Designing a minibinder against bacterial ribosomal protein bL17

The surface that our binder covered was a stretch of helices and short loops on bL17, a protein of the large subunit of the bacterial ribosome. It was rich in lysine and arginine, with hydrophobic side chains lying among the charges. Nothing here was measured: every structure and every effect on binding came from computation.

The target sequence was: MRHLKAGRKLNRTASHRKAMFGNMAASLFKHERITTTLPKAKELRGVAERLITHGKKGNLNGVRSIAKVIKDKKLIHKITADIAPGYADRNGGYTRILKLGPRKGDKAEMAIIELVGRSTSVSEEPAEQ

The starting minibinder, 85 residues long, was: DEEDDDEMSEEEFDREFRAPNRQAERLIRQLERKGVPSPREVFWEIFFDILLGDDDDDDGKYTERELLRVMAKVAARLAALLAAQ

Backbone model:
């Protein structure tokens, strides 16, 4: 049995977390490469690749699914009309995570997450040659 | 319907979305039958033209209510296109 508070603060917290990852996903699709902590990059990978899969559907349901996460109309368009079609021949693996190691201070494990195949990252290889 | 984050409002929106979604596919098929090249691409071009040009709504933010409103406008524009052949 639920009392009135069983509607849970977790639902509101989950909504705030969803908004945070939505903003991070928007940043990823806008810039195609971002730096964050490794745990966040791993979570964001799932979010971002799911959105690309929705964009590959090419129907209104796909757009609706993207819009639940990313509210910027221009990014919804970019995902649907530009990014997702570029992965038509691929079943997953749309993002790449590059570990950067612990940062100074709190030693948080840092990483780059980027869209595969959009542009060759010149900083992708530690030993450029 | 009680909480903003509750999935029950999702169920209500799904009900309202059903007819516009079917209409979208029906309009795409009508474009195809009339010989319009790339009918799905034509649909999406019109959809995003309306969505992005529907100024704005302040900062260009999407809402589910806007999706339904945009679909009504898409249907009207496509009906006019189909009538003109």
């Amino acid at each position: 049995m639920r009392h009135l508070k069983a509607g849970r603060k977790l639902n509101r917290t989950a909504s705030h977390r969803k908004a945070m990852f939505g903003n991070m996903a928007a940043s990823l699709f806008k810039h195609e490469r971002i730096t964050t902590t490794l745990p966040k990059a791993k979570e964001l990978r799932g979010v971002a690749e799911r959105l690309i899969t929705h964009g590959k559907k090419g129907n209104l349901n796909g757009v609706r699914s993207i819009a639940k996460v990313i509210k910027d109309k221009k990014l919804i368009h970019k995902i649907t009309a530009d990014i997702a079609p570029g992965y038509a021949d691929r079943n997953g693996g749309y993002t790449r995570i590059l570990k950067l190691g612990p940062r100074k201070g709190d030693k948080a494990e840092m990483a780059i997450i980027e869209l595969v195949g959009r542009s060759t990252s010149v900083s992708e290889e530690p030993a450029e040659q | 319907d009680e909480e903003d984050d509750d999935e029950m409002s999702e169920e209500e929106f799904d009900r309202e979305f059903r007819a516009p979604n079917r209409q979208a596919e029906r309009l795409i098929r009508q474009l195809e039958r009339k010989g319009v090249p790339s009918p799905r691409e034509v649909f999406w071009e019109i959809f995003f033209d309306i969505l992005l040009g529907d100024d704005d709504d302040d900062d260009g933010k999407y809402t589910e209510r806007e999706l339904l409103r945009v679909m009504a406008k898409v249907a009207a524009r496509l009906a006019a296109l189909l009538a003109a052949q």

In the starting model, the binder's first helix faced target L60, N61, R64 and K68. Its second helix ran from target G58 past V63 to H77 and T80. A loop then followed target K71 and K73, and the third helix lay over target K73, R64 and L60. The two chains share many residue numbers, so keep in mind that edits always refer to the binder. Each candidate was made from the running best and compared with it.

1. We began with L51I, which was predicted to bind worse. Binder L51, in the second helix, had rested against target K73, and with isoleucine there the complex could not be modelled reliably. The two side chains are equally large, but isoleucine branches closer to the backbone, which may have suited the helix or the fit against the lysine less well.

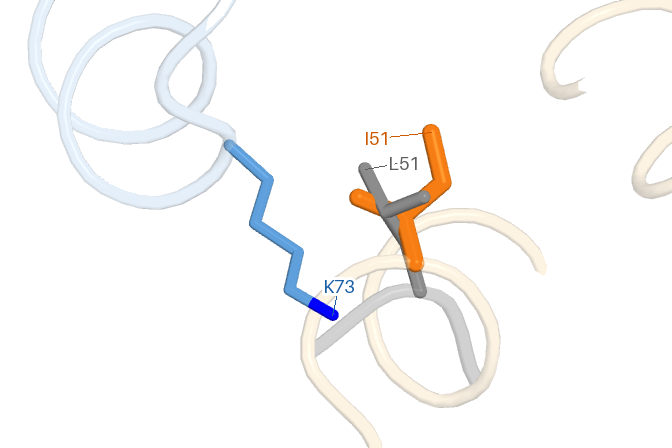
The L51I edit beside target K73, with the old side chain in gray, the new one in orange and the target in blue. Here and below, any dashes link polar atoms that lie close in one sampled model; the discussion ignores those that don't recur across predictions.

2. E66D left predicted binding about the same. Binder E66, in the third helix, had formed a salt bridge with target K73, whereas the shorter aspartate kept no lasting contact. That bridge therefore seemed to contribute little. The starting design remained the running best.

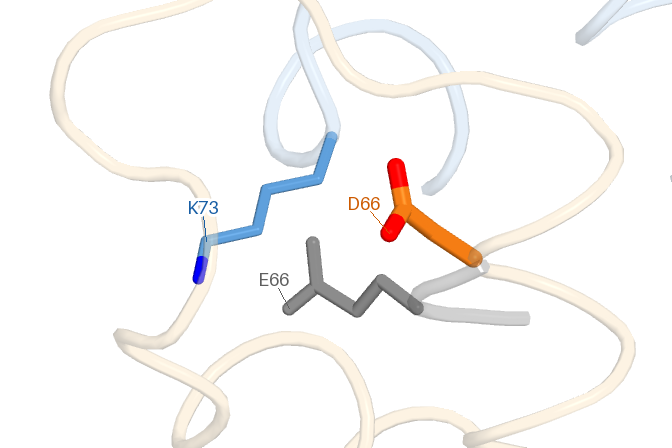
The E66D edit with target K73.

3. With K61F, the design was expected to be a weaker binder. Binder K61 sat in the loop and lay against target K71, and the phenylalanine version gave no dependable docking. Perhaps a flexible, charged side chain suited this loop better than a rigid ring, though the contacts could not settle that.

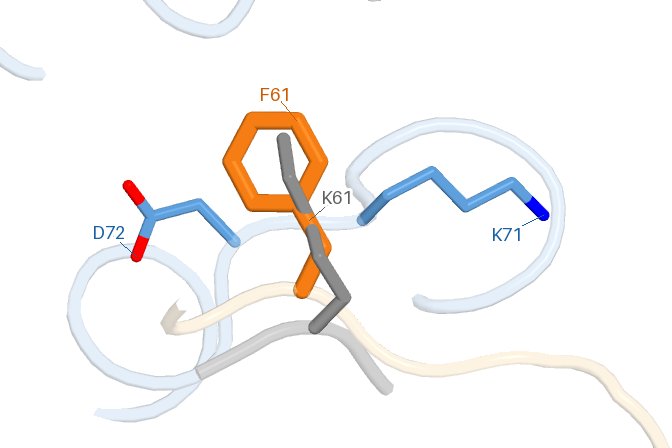
The K61F edit near target K71 and D72.

4. The combination N21L/L51F/E64M was predicted to bind worse. In the first helix, L21 settled against target L60, which the asparagine had only grazed. F51 stayed against target K73 and added a backbone hydrogen bond, while M64, like the glutamate before it, hardly reached target K68. Binder Y62 gained hydrogen bonds to the target backbone, and binder E10 lay closer against target K68. However, binder F48 left target T80 and binder L67 left target R64. New contacts were evidently no guarantee of improvement, and no single edit could be blamed.

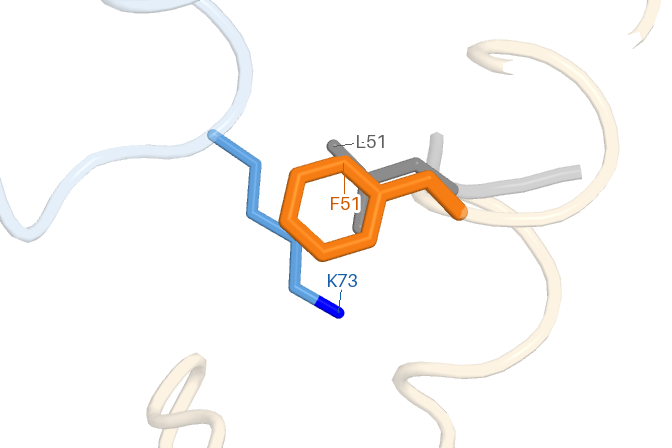
The L51F edit with target K73.

5. F17Q gave what was expected to be a weaker binder. From the first helix, F17 had covered target L60, N61 and R64, and with glutamine the binding arrangement became uncertain. A ring can bury a leucine and lie along an arginine at once, and a small polar amide probably could not replace that surface.

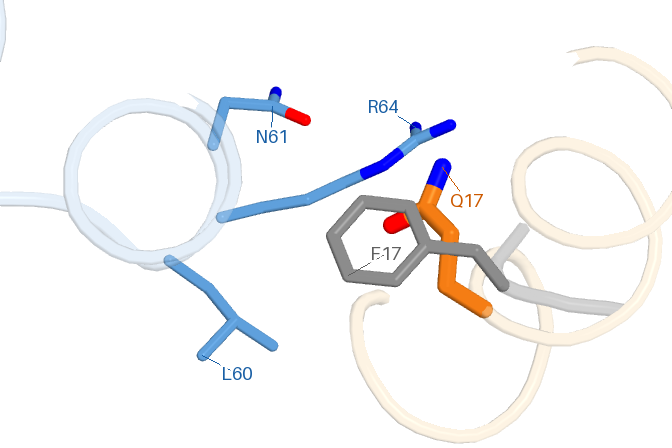
The F17Q edit, laid onto the earlier design's pose, with target L60, N61 and R64.

6. Next came F13E/E25S/E66Q, predicted to bind worse. Binder F13 had leaned on target R64, E25 had just brushed target N59, and E66 had paired with target K73. The candidate could not be placed with confidence. Since candidate 2 had given up the same salt bridge at no evident cost, losing the ring at position 13 was a plausible cause, but it was not tested alone.

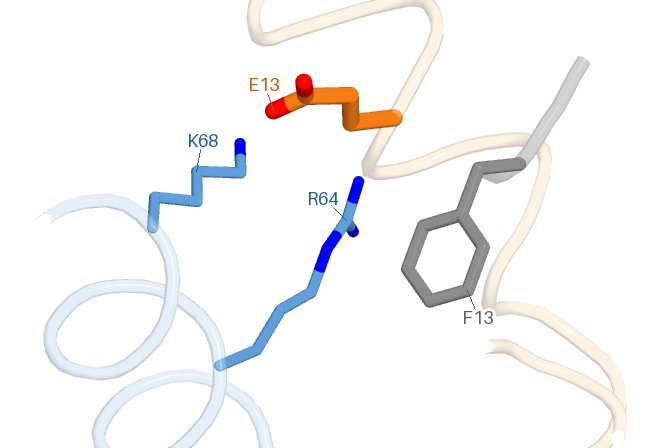
The F13E edit, laid onto the earlier design's pose, with target R64 and K68.

7. R26E/F48W/L67M was predicted to bind better. In the second helix, W48 kept the phenylalanine's contacts with target I76 and H77 and reached V63 in place of T80. In the third helix, M67 lay against target L60 and V63, whereas the leucine had touched R64. Position 26 made no lasting contact either way, and binder F17 slipped off target N61. Fuller coverage of the hydrophobic patch may have helped, as may extra negative charge near a basic target, but the credit could not be divided. All three edits were carried forward in the new running best.

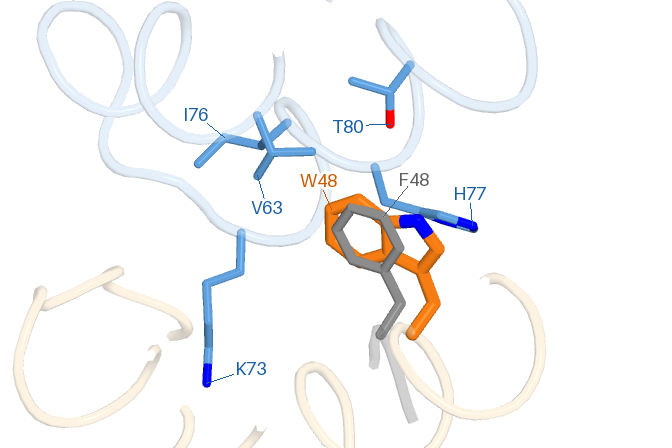
The F48W edit among target V63, K73, I76, H77 and T80.

8. For N21D/W44P/G60E, the prediction was far worse binding, with no credible docked structure. Binder W44 had spanned target G58, N59, L60 and V63, binder G60 had made a backbone hydrogen bond with target K73, and N21 had been marginal. Proline tends to disrupt a helix, and replacing glycine restricts the shapes a loop can take. Either could have accounted for the result.

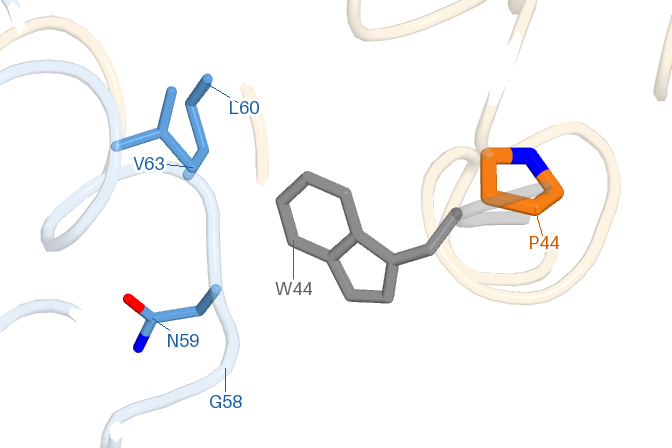
The W44P edit with target G58, N59, L60 and V63.

9. Y62A on its own was expected to make a weaker binder. The loop tyrosine had nestled against target A67 and I76 while its backbone hydrogen-bonded to target K71. Alanine held none of these contacts, which suggested that the large side chain also kept the backbone in position. Binder F43 lost target L60 too, and new contacts from binder E64 and M67 to target R64 did not compensate.

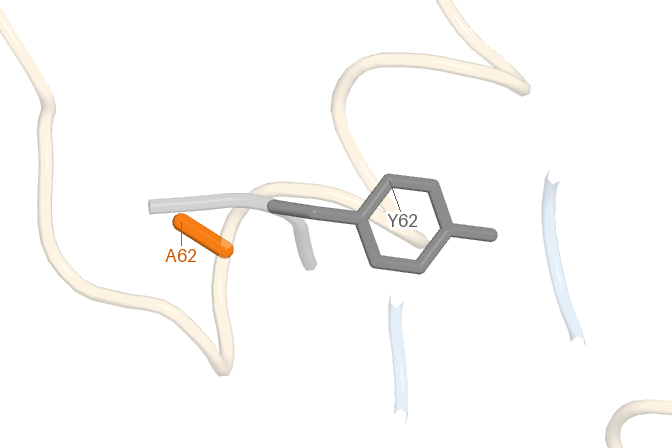
The Y62A edit, with the old binder laid onto the new pose and no target residue close enough to be drawn.

10. E64Q made no real difference to predicted binding. Neither the glutamate nor the glutamine at this third-helix position engaged the target consistently, so the charge there appeared dispensable. The edit was not kept.

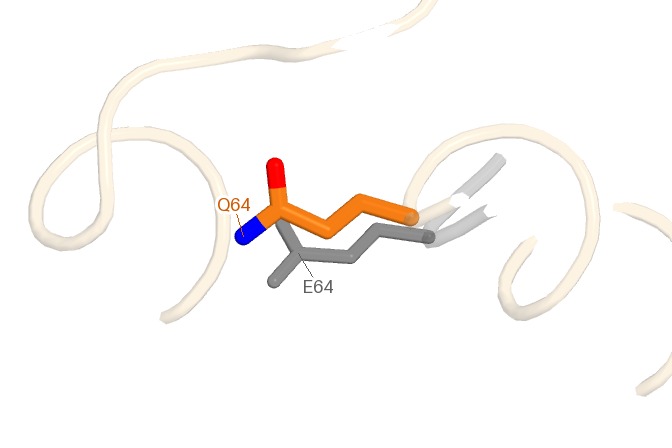
The E64Q edit, with no target residue close enough to be drawn.

11. W44Q/F47W/Y62Q was expected to be a far weaker binder. Binder W44 and F47 had both covered target L60 from the second helix, and Y62 had tied the loop to target A67, K71 and I76. No trustworthy complex emerged. Two aromatic side chains had become polar and another had grown, so both lost hydrophobic surface and crowding were possible explanations.

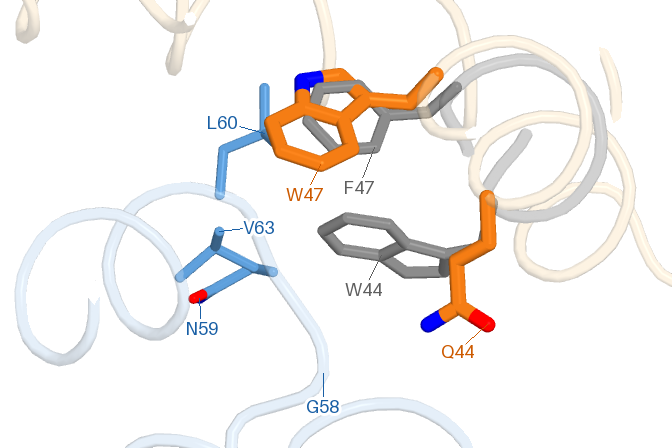
The W44Q and F47W edits with target G58, N59, L60 and V63.

12. We then had D14F/F47D/K61T, predicted to bind far worse. These edits replaced binder D14's salt bridge partner role at target R64, the ring on target L60 and the loop lysine beside target K71, and the docking was left unresolved. Putting a carboxylate against a leucine was likely to be costly, although the other edits may have contributed.

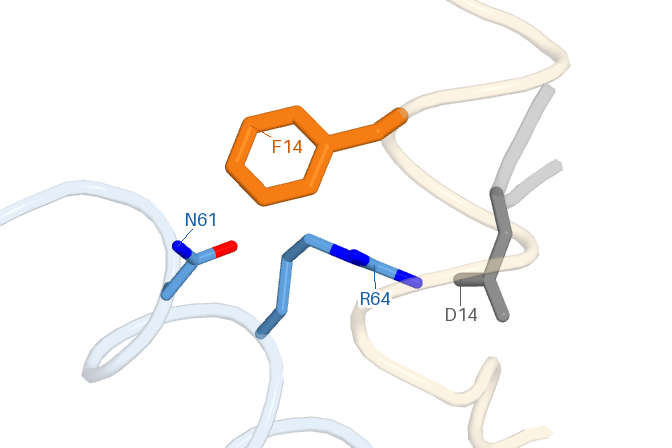
The D14F edit, laid onto the earlier design's pose, with target N61 and R64.

13. F47H, as a single edit, was predicted to bind far worse. Binder F47 had pressed against target L60, and the histidine version found no reliable placement. Histidine is still a ring, but a smaller and more polar one. Position 47 thus seemed to need a properly hydrophobic side chain, and since the tryptophan in candidate 11 had come with other edits, the room for a larger one remained unknown.

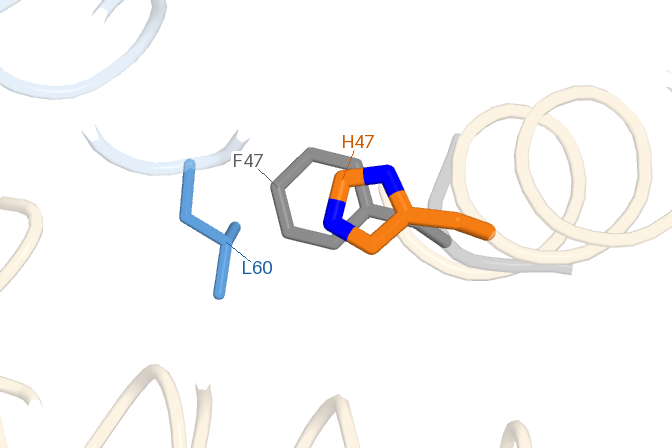
The F47H edit with target L60.

14. D14T/F43I/L51Y yielded what was expected to be a far weaker binder. T14 lost the salt bridge with target R64, and I43, in the second helix, lost the phenylalanine's contact with target L60. Y51 kept both the side-chain contact and the backbone hydrogen bond that leucine had with target K73 in the running best. Binder W48 also came away from target V63. The visible losses pointed toward positions 14 and 43, without clearing the tyrosine.

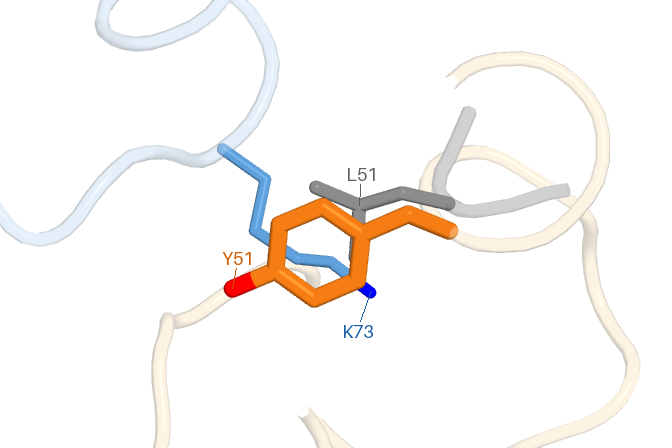
The L51Y edit with target K73.

15. Far worse binding was predicted for F43D/W48F/K61E. Binder F43 had touched target L60, W48 had covered target V63, I76 and H77, and K61 had lain along target K71. The resulting model was too uncertain to read contacts from. As in candidate 12, an aspartate replaced a ring beside target L60, a likely penalty, and any attraction between the new glutamate and the target's lysines did not rescue the combination.

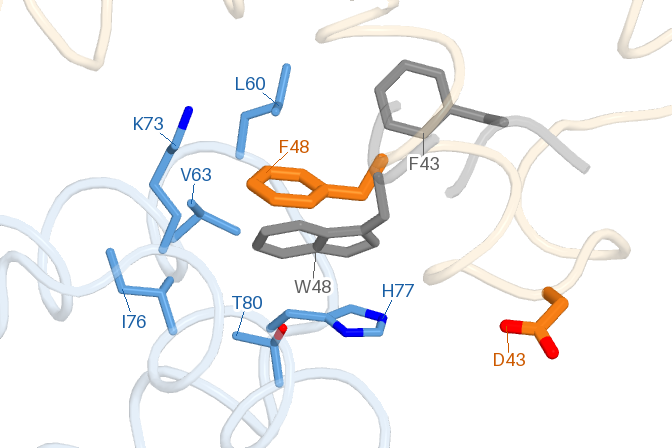
The W48F and F43D edits, laid onto the earlier design's pose, with target L60, V63, K73, I76, H77 and T80.

16. F13L/R40Q/W48F was predicted to bind worse. L13 only skimmed target R64, where the phenylalanine had rested, and position 40 remained at the fringe of target G58. F48 traded target V63 back for T80. Although binder E64 picked up target R64, binder F43 left target L60, binder L52 left target H77, and binder G60 lost its hydrogen bond with target K73. This was consistent with a benefit from tryptophan at position 48, but did not isolate one.

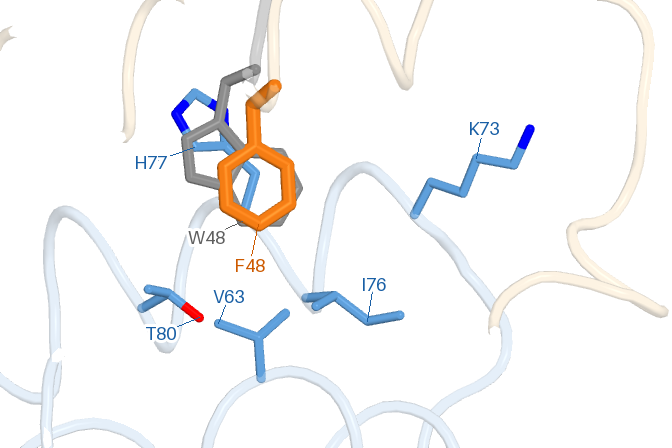
The W48F edit among target V63, K73, I76, H77 and T80.

17. With W44M, the design was expected to be a stronger binder. Methionine kept the tryptophan's contacts with target N59 and L60 and gave up G58 and V63. Meanwhile, binder D14 drew closer against target R64 and binder F17 regained target N61. A slimmer, flexible side chain may have let the first helix settle while still offering L60 a hydrophobic partner and preserving the second helix, a combination that neither proline nor glutamine offered. W44M was carried forward in the new running best.

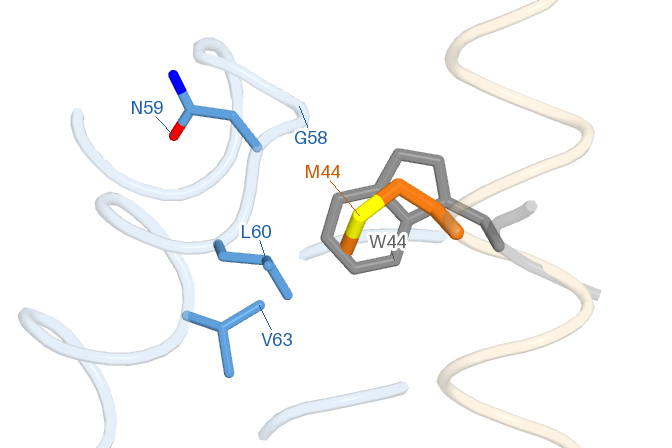
The W44M edit with target G58, N59, L60 and V63.

18. R40Q/D58G/T63L was predicted to bind worse. Binder position 40 moved from target G58 to N59. In the binder's loop, position 58 stayed out of contact, while L63 reached target A67 and K71, which the threonine had not engaged. New salt bridges joined binder D14 to target K68 and binder E64 to target K71. However, binder E10's bridge with target K68 became a simple contact, D14 lost its close fit against target R64, and F17 left target N61. The loop's gains may have come at the first helix's expense.

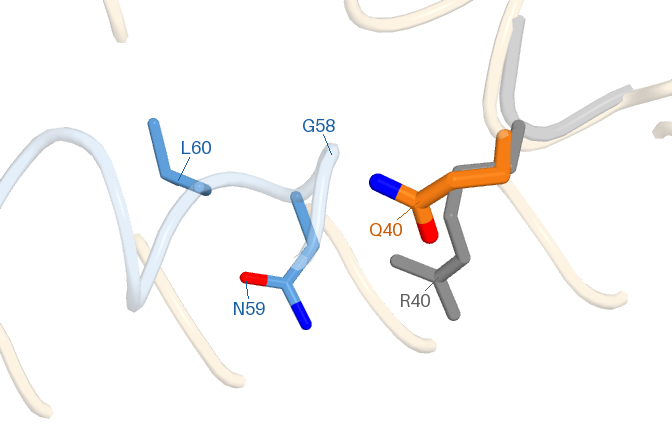
The R40Q edit, with the old binder laid onto the new pose, near target G58, N59 and L60.

19. T63L alone was expected to give a weaker binder. Where the threonine had made no lasting contact, leucine lay against target K71 and K73, and the binder shifted on the target. Binder M67 gained target A67, but the first helix suffered the same losses at target K68, R64 and N61 as in candidate 18. The leucine was thus enough to produce them, probably by drawing the binder away from its earlier seating.

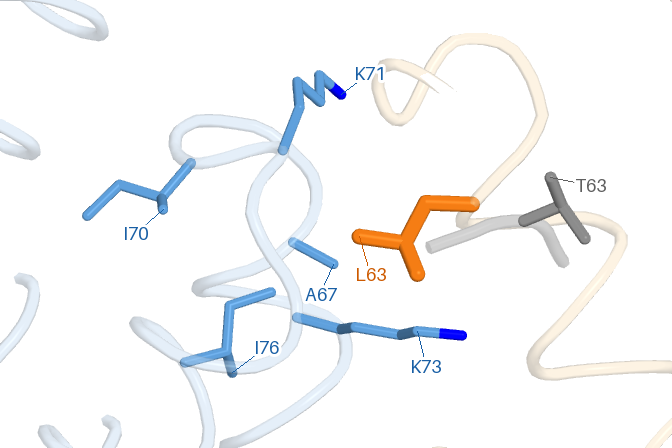
The T63L edit near target A67, I70, K71, K73 and I76.

The best design overall was candidate 17, which carried R26E/W44M/F48W/L67M. It was predicted to bind far better than the starting design, and its interface was modelled with confidence.

Its sequence was: DEEDDDEMSEEEFDREFRAPNRQAEELIRQLERKGVPSPREVFMEIFWDILLGDDDDDDGKYTEREMLRVMAKVAARLAALLAAQ

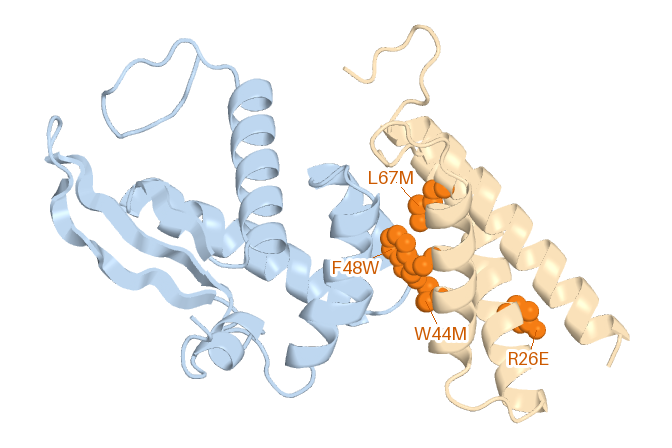
The whole final complex, with the target in pale blue, the binder in pale orange and the side chains that differ from the start as orange spheres.

So what did this target want from a binder? Above all, the predictions favored hydrophobic cover for target L60, supplied by binder F17, F43, M44, F47, M67 and M71. The clearest evidence was for phenylalanine at positions 17 and 47, and for methionine over tryptophan at position 44. Binder W48 and M67 extended that cover across target V63, with W48 reaching I76 and H77, though their benefit was seen only together with R26E.

Along the basic parts of the site, the predictions favored keeping binder Y62 against target A67, K71 and I76, K61 beside target K71, and L51 against target K73, with the loop's backbone hydrogen bonds intact. The best design also retained binder F13 and D14 at target R64 and binder E10 at target K68, although these were never edited alone. Conservative edits at binder positions 64 and 66 were tolerated.

The predictions argued against polar or charged side chains in place of the rings around target L60, a small residue at binder position 62, isoleucine at 51, phenylalanine at 61 and leucine at 63. Proline in the second helix and replacement of binder G60 were also suspect. An added contact was worth having, in these models, only if the rest of the interface stayed well seated.